# Side-chain requirements of a minibinder against an ACT domain-containing protein

The target is an ACT domain-containing protein from a Poribacteria bacterium, possibly a single domain of it, and the binder has 76 residues.

Target sequence: MAHQISVFAENRPGRLRKVTGLLAEAGVNLRALTITGVEKYGVIKLLVDKPDLAYEALIAAGVPAKKQEVIAILIEDEPGSLYKALSALAERGVNIENAYGFLTHESDKAVFVFEVEDPKQTVELLREMGFKPLSDAEIAAL

Starting binder sequence: SREATADVFIAKPGNIYTVAVLLRVEGEKEPVVLPLESEDPSISDEDVFNRLLDEALAKLRVYLAQFGDRVLKVNR

A model of the two together, with the target as the first chain:
Amino acid sequence: MAHQISVFAENRPGRLRKVTGLLAEAGVNLRALTITGVEKYGVIKLLVDKPDLAYEALIAAGVPAKKQEVIAILIEDEPGSLYKALSALAERGVNIENAYGFLTHESDKAVFVFEVEDPKQTVELLREMGFKPLSDAEIAAL
Amino acid sequence: SREATADVFIAKPGNIYTVAVLLRVEGEKEPVVLPLESEDPSISDEDVFNRLLDEALAKLRVYLAQFGDRVLKVNR
């Protein structure tokens, strides 16, 4: 199972600098970062090599955070690869509440991250359908 | 029926326990944010966070009443 660190933040200058500085001080490498939300508030979503260490460093510094189960899948970086995964999830009635992606250093692979209501059940469905879900350890090795 | 979702975030700088709840109401563009803090050395950290969360959710349910019946999902 993969974990994301979600950080509550006001939409103000320096919010990313503070968060990334705390990760750097804790020795945490960032694999992906995205921000959701508009206007006054947002959620900074962090995929990192060491999610427990990131979480503890953030909350100790007074940065409101949660550690959240998410789905990360490794797919071919080809037209239609993401479409196939999303189609499979839709056929099983799985709603995707948020998603983001990034390329791996292997130039023919990409990782897509999905927020869903039931991550454990959804991971099992994806394995049954032949997709490759990643663990925290596998994300750390990217 | 229409939904409201509460996302829960925590922090503990030193002896200050913080619970921040981000409430999204289906059909509303702006989320509602309710931060609560406490210092309580007499009980466990988990119990302090749970009490703050219960207080925050109670306040949010009062706020939600203005929108009629809603299903409130709490993401901890």
């Amino acid at each position: 199972m993969a974990h994301q660190i979600s950080v509550f933040a006001e939409n103000r200058p320096g919010r990313l600098r503070k968060v990334t500085g705390l990760l750097a001080e804790a020795g945490v490498n960032l694999r992906a970062l995205t921000i959701t939300g508009v206007e006054k508030y947002g959620v900074i979503k962090l995929l990192v090599d060491k999610p427990d260490l990131a979480y503890e460093a953030l909350i100790a510094a007074g940065v409101p955070a949660k550690k959240q189960e998410v789905i990360a899948i490794l797919i071919e970086d080809e037209p239609g690869s993401l479409y196939k995964a999303l189609s499979a999830l839709a056929e099983r009635g799985v709603n995707i509440e948020n998603a983001y992606g990034f390329l791996t250093h292997e130039s023919d692979k990409a990782v897509f991250v999905f927020e869903v209501e039931d991550p454990k059940q959804t991971v099992e469905l994806l394995r049954e359908m032949g997709f490759k879900p990643l663990s925290d350890a596998e994300i750390a090795a990217l | 029926s229409r939904e409201a979702t509460a996302d829960v975030f925590i922090a503990k700088p030193g002896n200050i326990y913080t619970v921040a709840v981000l409430l999204r109401v289906e059909g509303e563009k702006e989320p509602v944010v309710l931060p609560l803090e406490s210092e309580d050395p007499s009980i466990s950290d988990e119990d302090v966070f749970n009490r703050l969360l219960d207080e925050a959710l109670a306040k949010l349910r009062v706020y939600l009443a203005q929108f009629g019946d809603r299903v409130l999902k709490v993401n901890r």

The site on the target comprises strand residues S6, V7, F8, V38, Y41, V43, A65 and K66, helix residues Y55, I59, A60 and A61, and loop residues G62, V63, P64 and E117. The starting binder meets it chiefly through its first strand, from D7 to P13, and also through V33 on its third.

Binding has not been measured; all structures and outcomes here are computed predictions. Mutations are always in the binder, and each variant is compared with its parent, the best design up to that point.

## 1. F9L

With F9L introduced, predicted affinity falls sharply. In the parent, F9 lies on the first strand and nestles against target S6, V7, F8, V43, P64, A65 and K66. With leucine there, the binder cannot be placed reliably. Leucine is also hydrophobic, but it probably lacks the broad, flat surface needed to cover this patch.

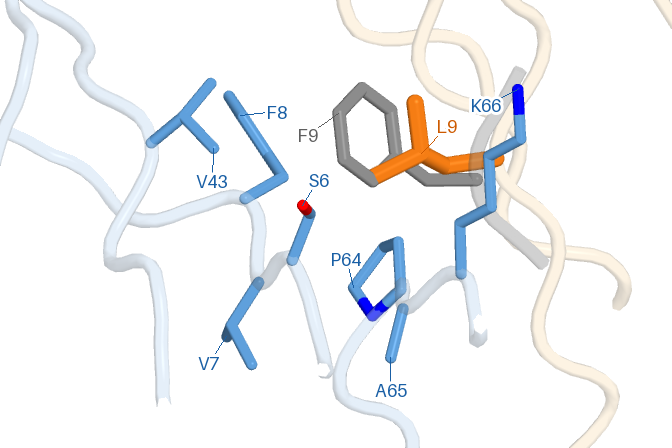
F9L beside target S6, V7, F8, V43 and P64 to K66, with the old side chain in gray, the new one in orange and target residues in blue. Each close-up shows one of several predicted models, with close polar atoms joined by dashes; the text follows the consensus of the predictions, so the two can differ.

## 2. A11L

Predicted affinity after A11L is greatly reduced. A11, on the same strand, rests against target I59 and G62, where a helix gives way to a loop. The variant has no dependable binding geometry, which suggests that this space admits a methyl group but not a branched side chain.

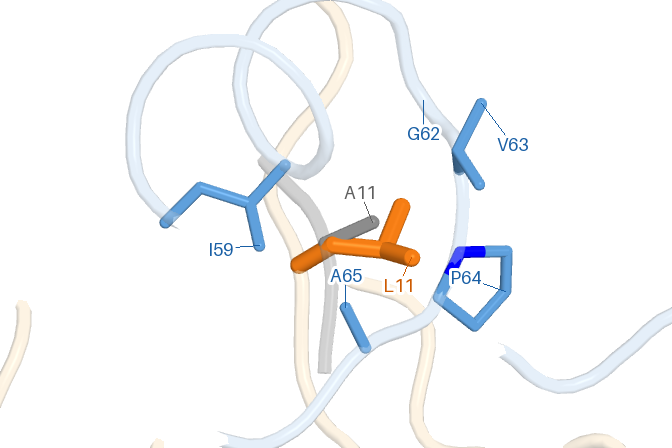
A11L, overlaid on the parent's pose, with target I59 and G62 to A65.

## 3. V8A+K12L

V8A+K12L is expected to make the binder looser than its parent. Both positions are on the first strand: V8 only grazes target K66, while K12 forms a main-chain hydrogen bond with target I59. Leucine could in principle keep that bond, but the variant's placement is uncertain, and the loss cannot be assigned to either mutation.

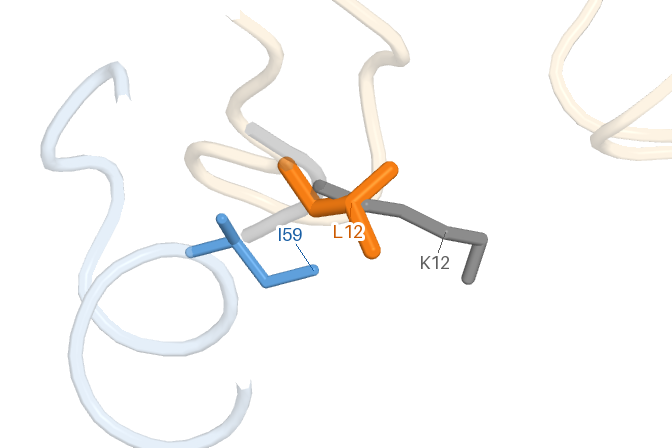
K12L beside target I59.

## 4. I10E

With I10E introduced, modelled affinity holds roughly steady, and the parent is retained. I10 leans on target Y55 and pairs with target A65 through the main chain. Glutamate preserves both interactions and adds a hydrogen bond to Y55. Binder A11 also reaches target V63, and binder N75 bonds to target K66 through the backbone, without net benefit. The cost of partly shielding a charge from water may offset these additions.

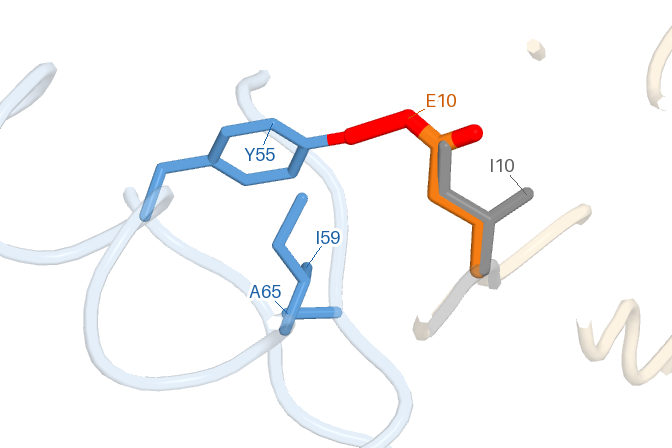
I10E with target Y55, I59 and A65.

## 5. A11K

Computed affinity after A11K is much lower. The snug contact of alanine with target I59 and G62 gives way to an unresolved binding mode. Lysine is flexible and charged, yet fares as poorly as leucine, so bulk is the likely common cause.

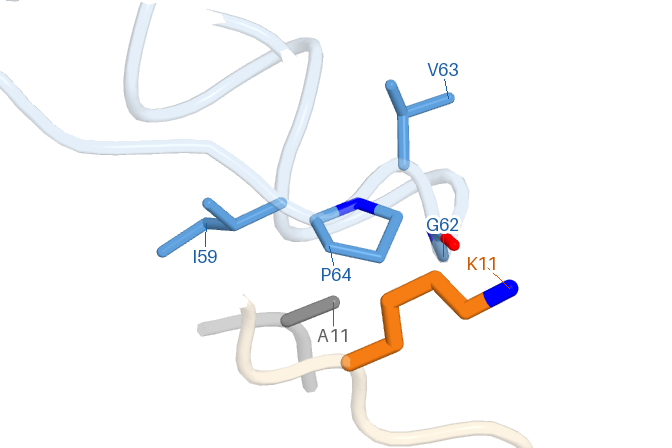
A11K, overlaid on the parent's pose, with target I59 and G62 to P64.

## 6. F9M+E30H

F9M+E30H is predicted to loosen binding. E30, on the third strand, lies near the like-charged target E39, so histidine might relieve some repulsion. Methionine, however, removes the ring that spans the patch around target F8 and P64, and no reliable pose emerges. F9L makes position 9 the stronger suspect, although the two effects are not separated.

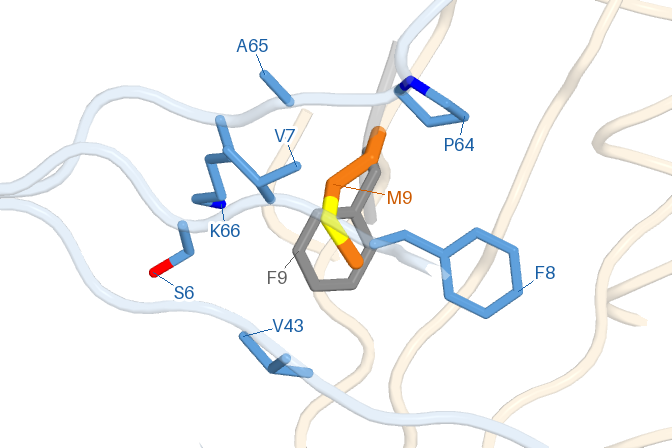
F9M with target S6, V7, F8, V43 and P64 to K66.

## 7. P13K

With P13K introduced, predicted affinity rises, and this variant becomes the parent. At the end of the first strand, proline touches target G62, whereas lysine reaches both A61 and G62. Binder A11 extends its contacts to target V63 and P64, and A20, on the binder's second strand, meets target F8. Lysine forms no salt bridge, so the gain may come from its long aliphatic stem, or from freeing the backbone of the proline ring and letting the strand settle.

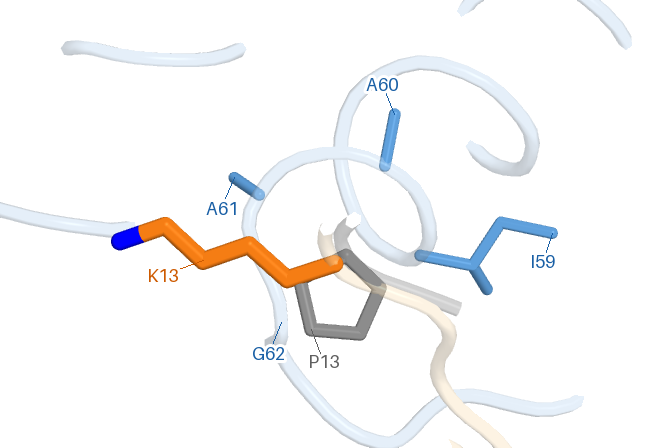
P13K with target I59, A60, A61 and G62.

## 8. V62P

Predicted affinity after V62P is essentially unchanged, and the mutation is not kept. Binder position 62 is in the helix and makes no lasting target contact as either residue. Proline usually disrupts helices, so this result should not be read as evidence that the fold is unharmed.

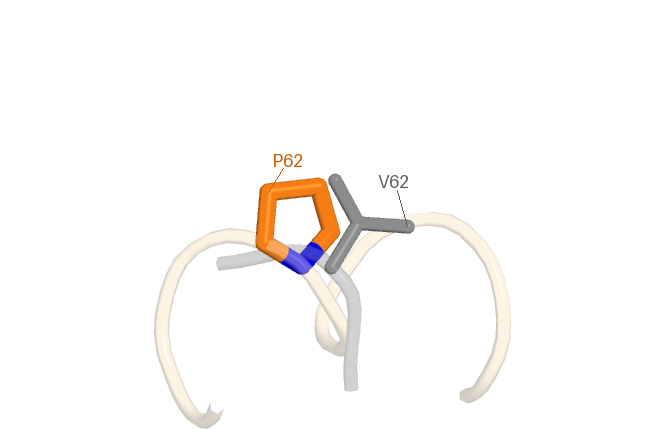
V62P, with no target residue near enough to show.

## 9. F9P

F9P is expected to give a far looser binder. The ring's contacts with the target, from S6 and F8 across to P64 and K66, give way to an uncertain pose. Proline offers much less surface and lacks the amide hydrogen used in strand pairing, and both probably matter.

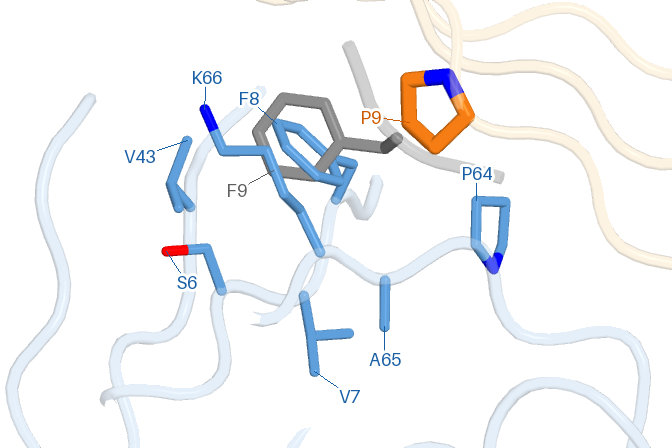
F9P with target S6, V7, F8, V43 and P64 to K66.

## 10. F9H

With F9H introduced, modelled affinity drops steeply. Histidine keeps an aromatic ring, yet the binder again finds no settled position on the target. Its ring is smaller and more polar, and seems ill suited to target V7, F8, V43 and P64. Taken together, the substitutions suggest that position 9 needs size, flatness and hydrophobicity at once.

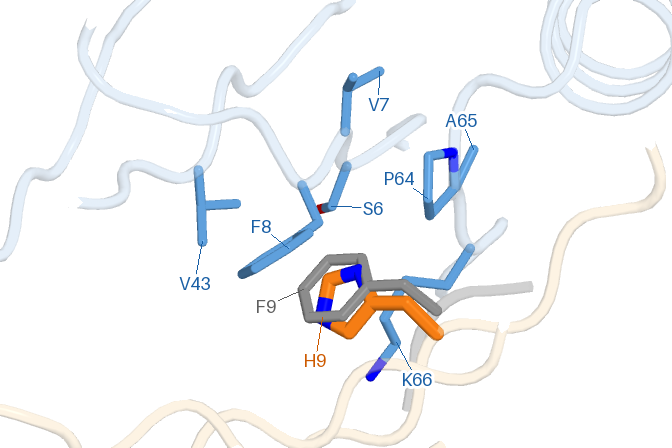
F9H, overlaid on the parent's pose, with target S6, V7, F8, V43 and P64 to K66.

## 11. S42D

Computed affinity after S42D is about the same, so the parent stands. Neither serine nor aspartate at this binder loop position has a persistent partner on the target, which is consistent with the added charge having little effect.

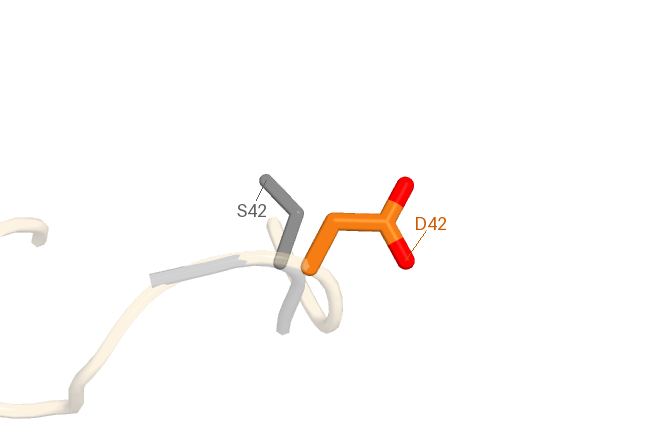
S42D, with no target residue in range.

## 12. A11S

A11S is predicted to weaken binding, though less severely than the bulky substitutions at this position. In the current parent, A11 fits against target I59, G62, V63 and P64. Serine adds a hydrogen bond to the G62 backbone but loses P64, and a salt bridge between binder K73 and target E117 disappears. The new bond may not repay the cost of burying a hydroxyl group, so the site appears to prefer a residue that is both small and nonpolar.

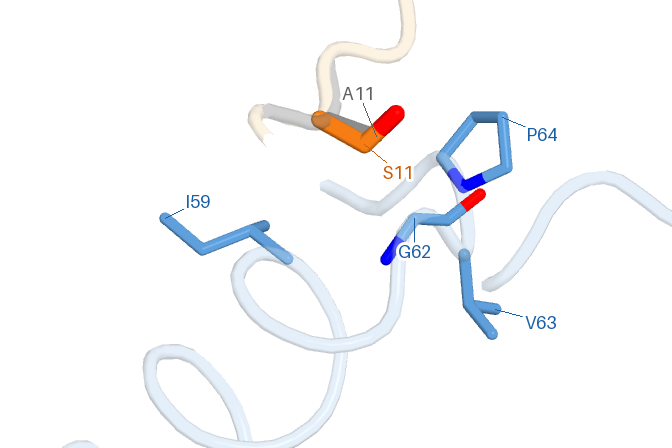
A11S with target I59, G62, V63 and P64.

## 13. K29Y+R70Y

With K29Y+R70Y introduced, predicted affinity increases, and both mutations are carried forward. K29, on the third strand, has no stable target contact, whereas tyrosine lays its ring against the hydrophobic target V38. Loop position 70 stays out of steady contact before and after. Binder A20 gains target P64, and binder E30 is no longer close to target E39, although the salt bridge from binder D7 to target K66 is lost. Y29 offers the more direct explanation, but neither mutation is tested alone.

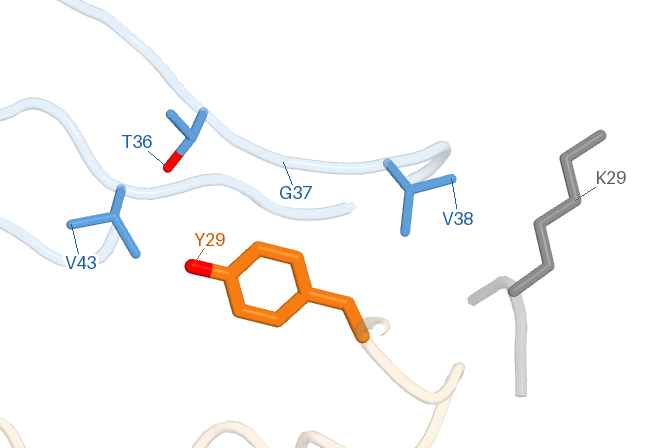
K29Y, with the earlier binder overlaid on the new pose, beside target T36, G37, V38 and V43.

## 14. E46D

Modelled affinity after E46D is little changed, and the mutation is not adopted. It shortens an acidic side chain in the binder's helix while preserving its charge, and neither form engages the target consistently.

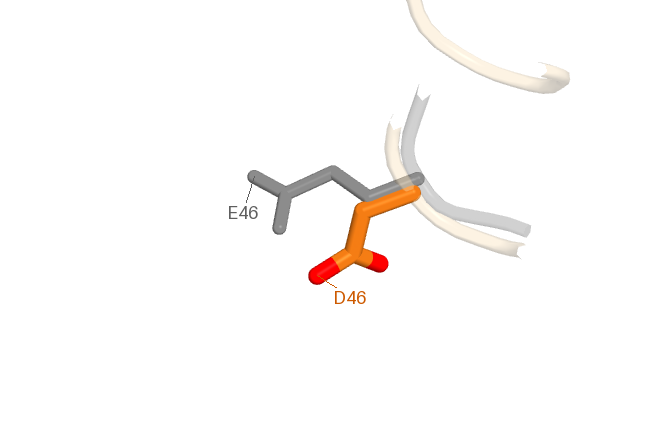
E46D, with no target residue close enough to draw.

## 15. K12N

K12N is expected to bind less tightly than the parent. The main-chain hydrogen bond to target I59 survives, but the backbone bond between binder N75 and target K66 is lost. The local contacts do not explain this. Both variants that replace K12 lose ground, so its length or charge may matter, although only this one isolates the position.

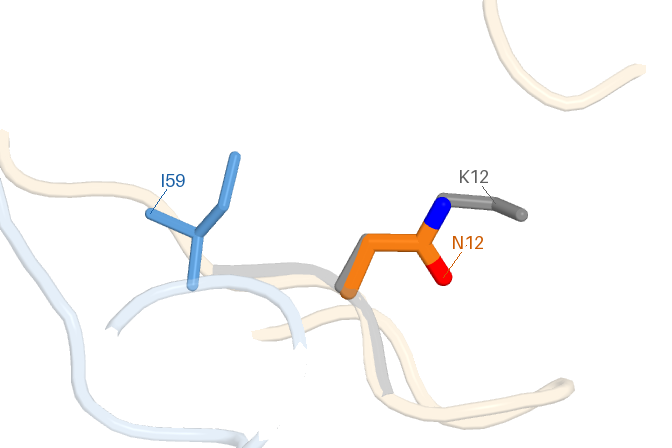
K12N beside target I59.

## 16. S38N

With S38N introduced, predicted affinity improves, and the variant becomes the parent. This binder loop position has no steady target contact as serine or asparagine. Elsewhere, binder D7 recovers its salt bridge to target K66 and binder P31 settles against target F8 and Y41, while binder K13 leaves target G62. The effect is presumably indirect, perhaps a loop adjustment that shifts the adjoining strand, but the contacts do not establish a mechanism.

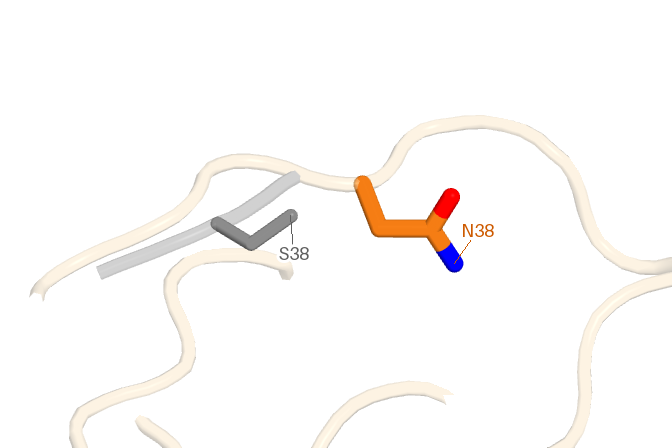
S38N, with the earlier binder overlaid on the new pose and no target residue in range.

## 17. A65L

Predicted affinity after A65L is about level with that of the parent, which is retained. Binder position 65 lies in the helix, and the larger leucine, like alanine, finds no lasting contact with the target.

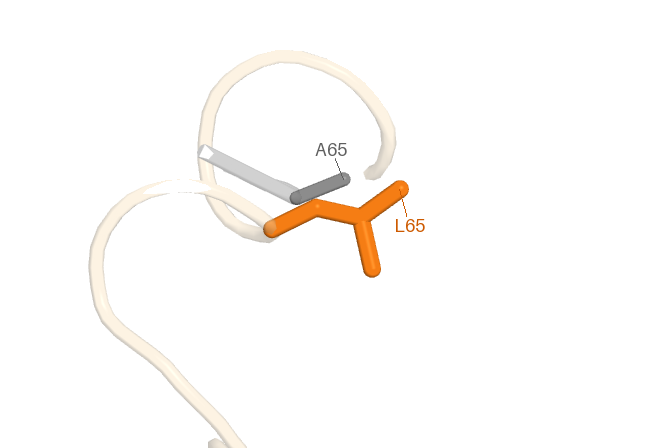
A65L, with no target residue near enough to show.

## The resulting design

The best design carries P13K+K29Y+S38N+R70Y. It is predicted to bind far better than the starting sequence, and its interface is modelled with confidence.

Final binder sequence: SREATADVFIAKKGNIYTVAVLLRVEGEYEPVVLPLENEDPSISDEDVFNRLLDEALAKLRVYLAQFGDYVLKVNR

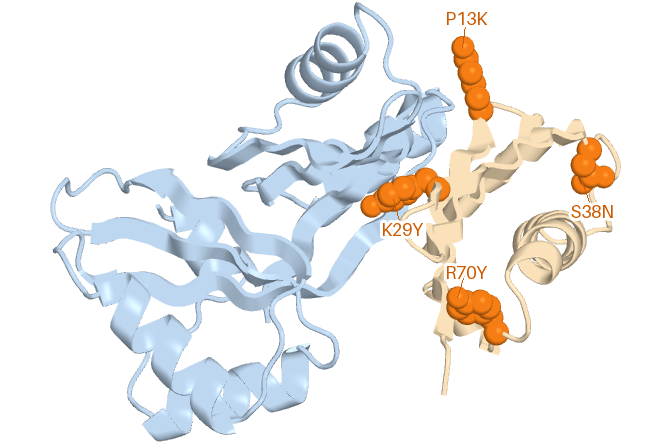
The final complex, with the target in pale blue, the binder in pale orange and side chains that differ from the start as orange spheres.

## What the predictions favor

The predictions favor a first strand that hydrogen-bonds through its main chain at positions 10 and 12 to target A65 and I59. Position 9 prefers phenylalanine, a large nonpolar ring covering the patch around target F8, V43 and P64. Position 11 prefers alanine, which fits closely against target I59 and G62 to P64. Position 10 accepts isoleucine or glutamate, lysine is best retained at 12, and lysine is preferred to proline at 13, beside target A60 and A61.

Around this core, binder A20, P31 and V33 enclose target F8 with nonpolar surface, and Y29, introduced together with Y70, covers target V38. Binder D7 and K73 supply complementary charges for target K66 and E117, and binder N75 adds a backbone bond to K66. Asparagine is favored at binder position 38, apparently indirectly.

The substitutions tried at binder positions 42, 46, 62 and 65, away from the interface, offer no predicted benefit. Those to avoid are asparagine at position 12, smaller, non-aromatic or more polar residues at position 9, and bulky or polar residues at position 11, even when they add a hydrogen bond.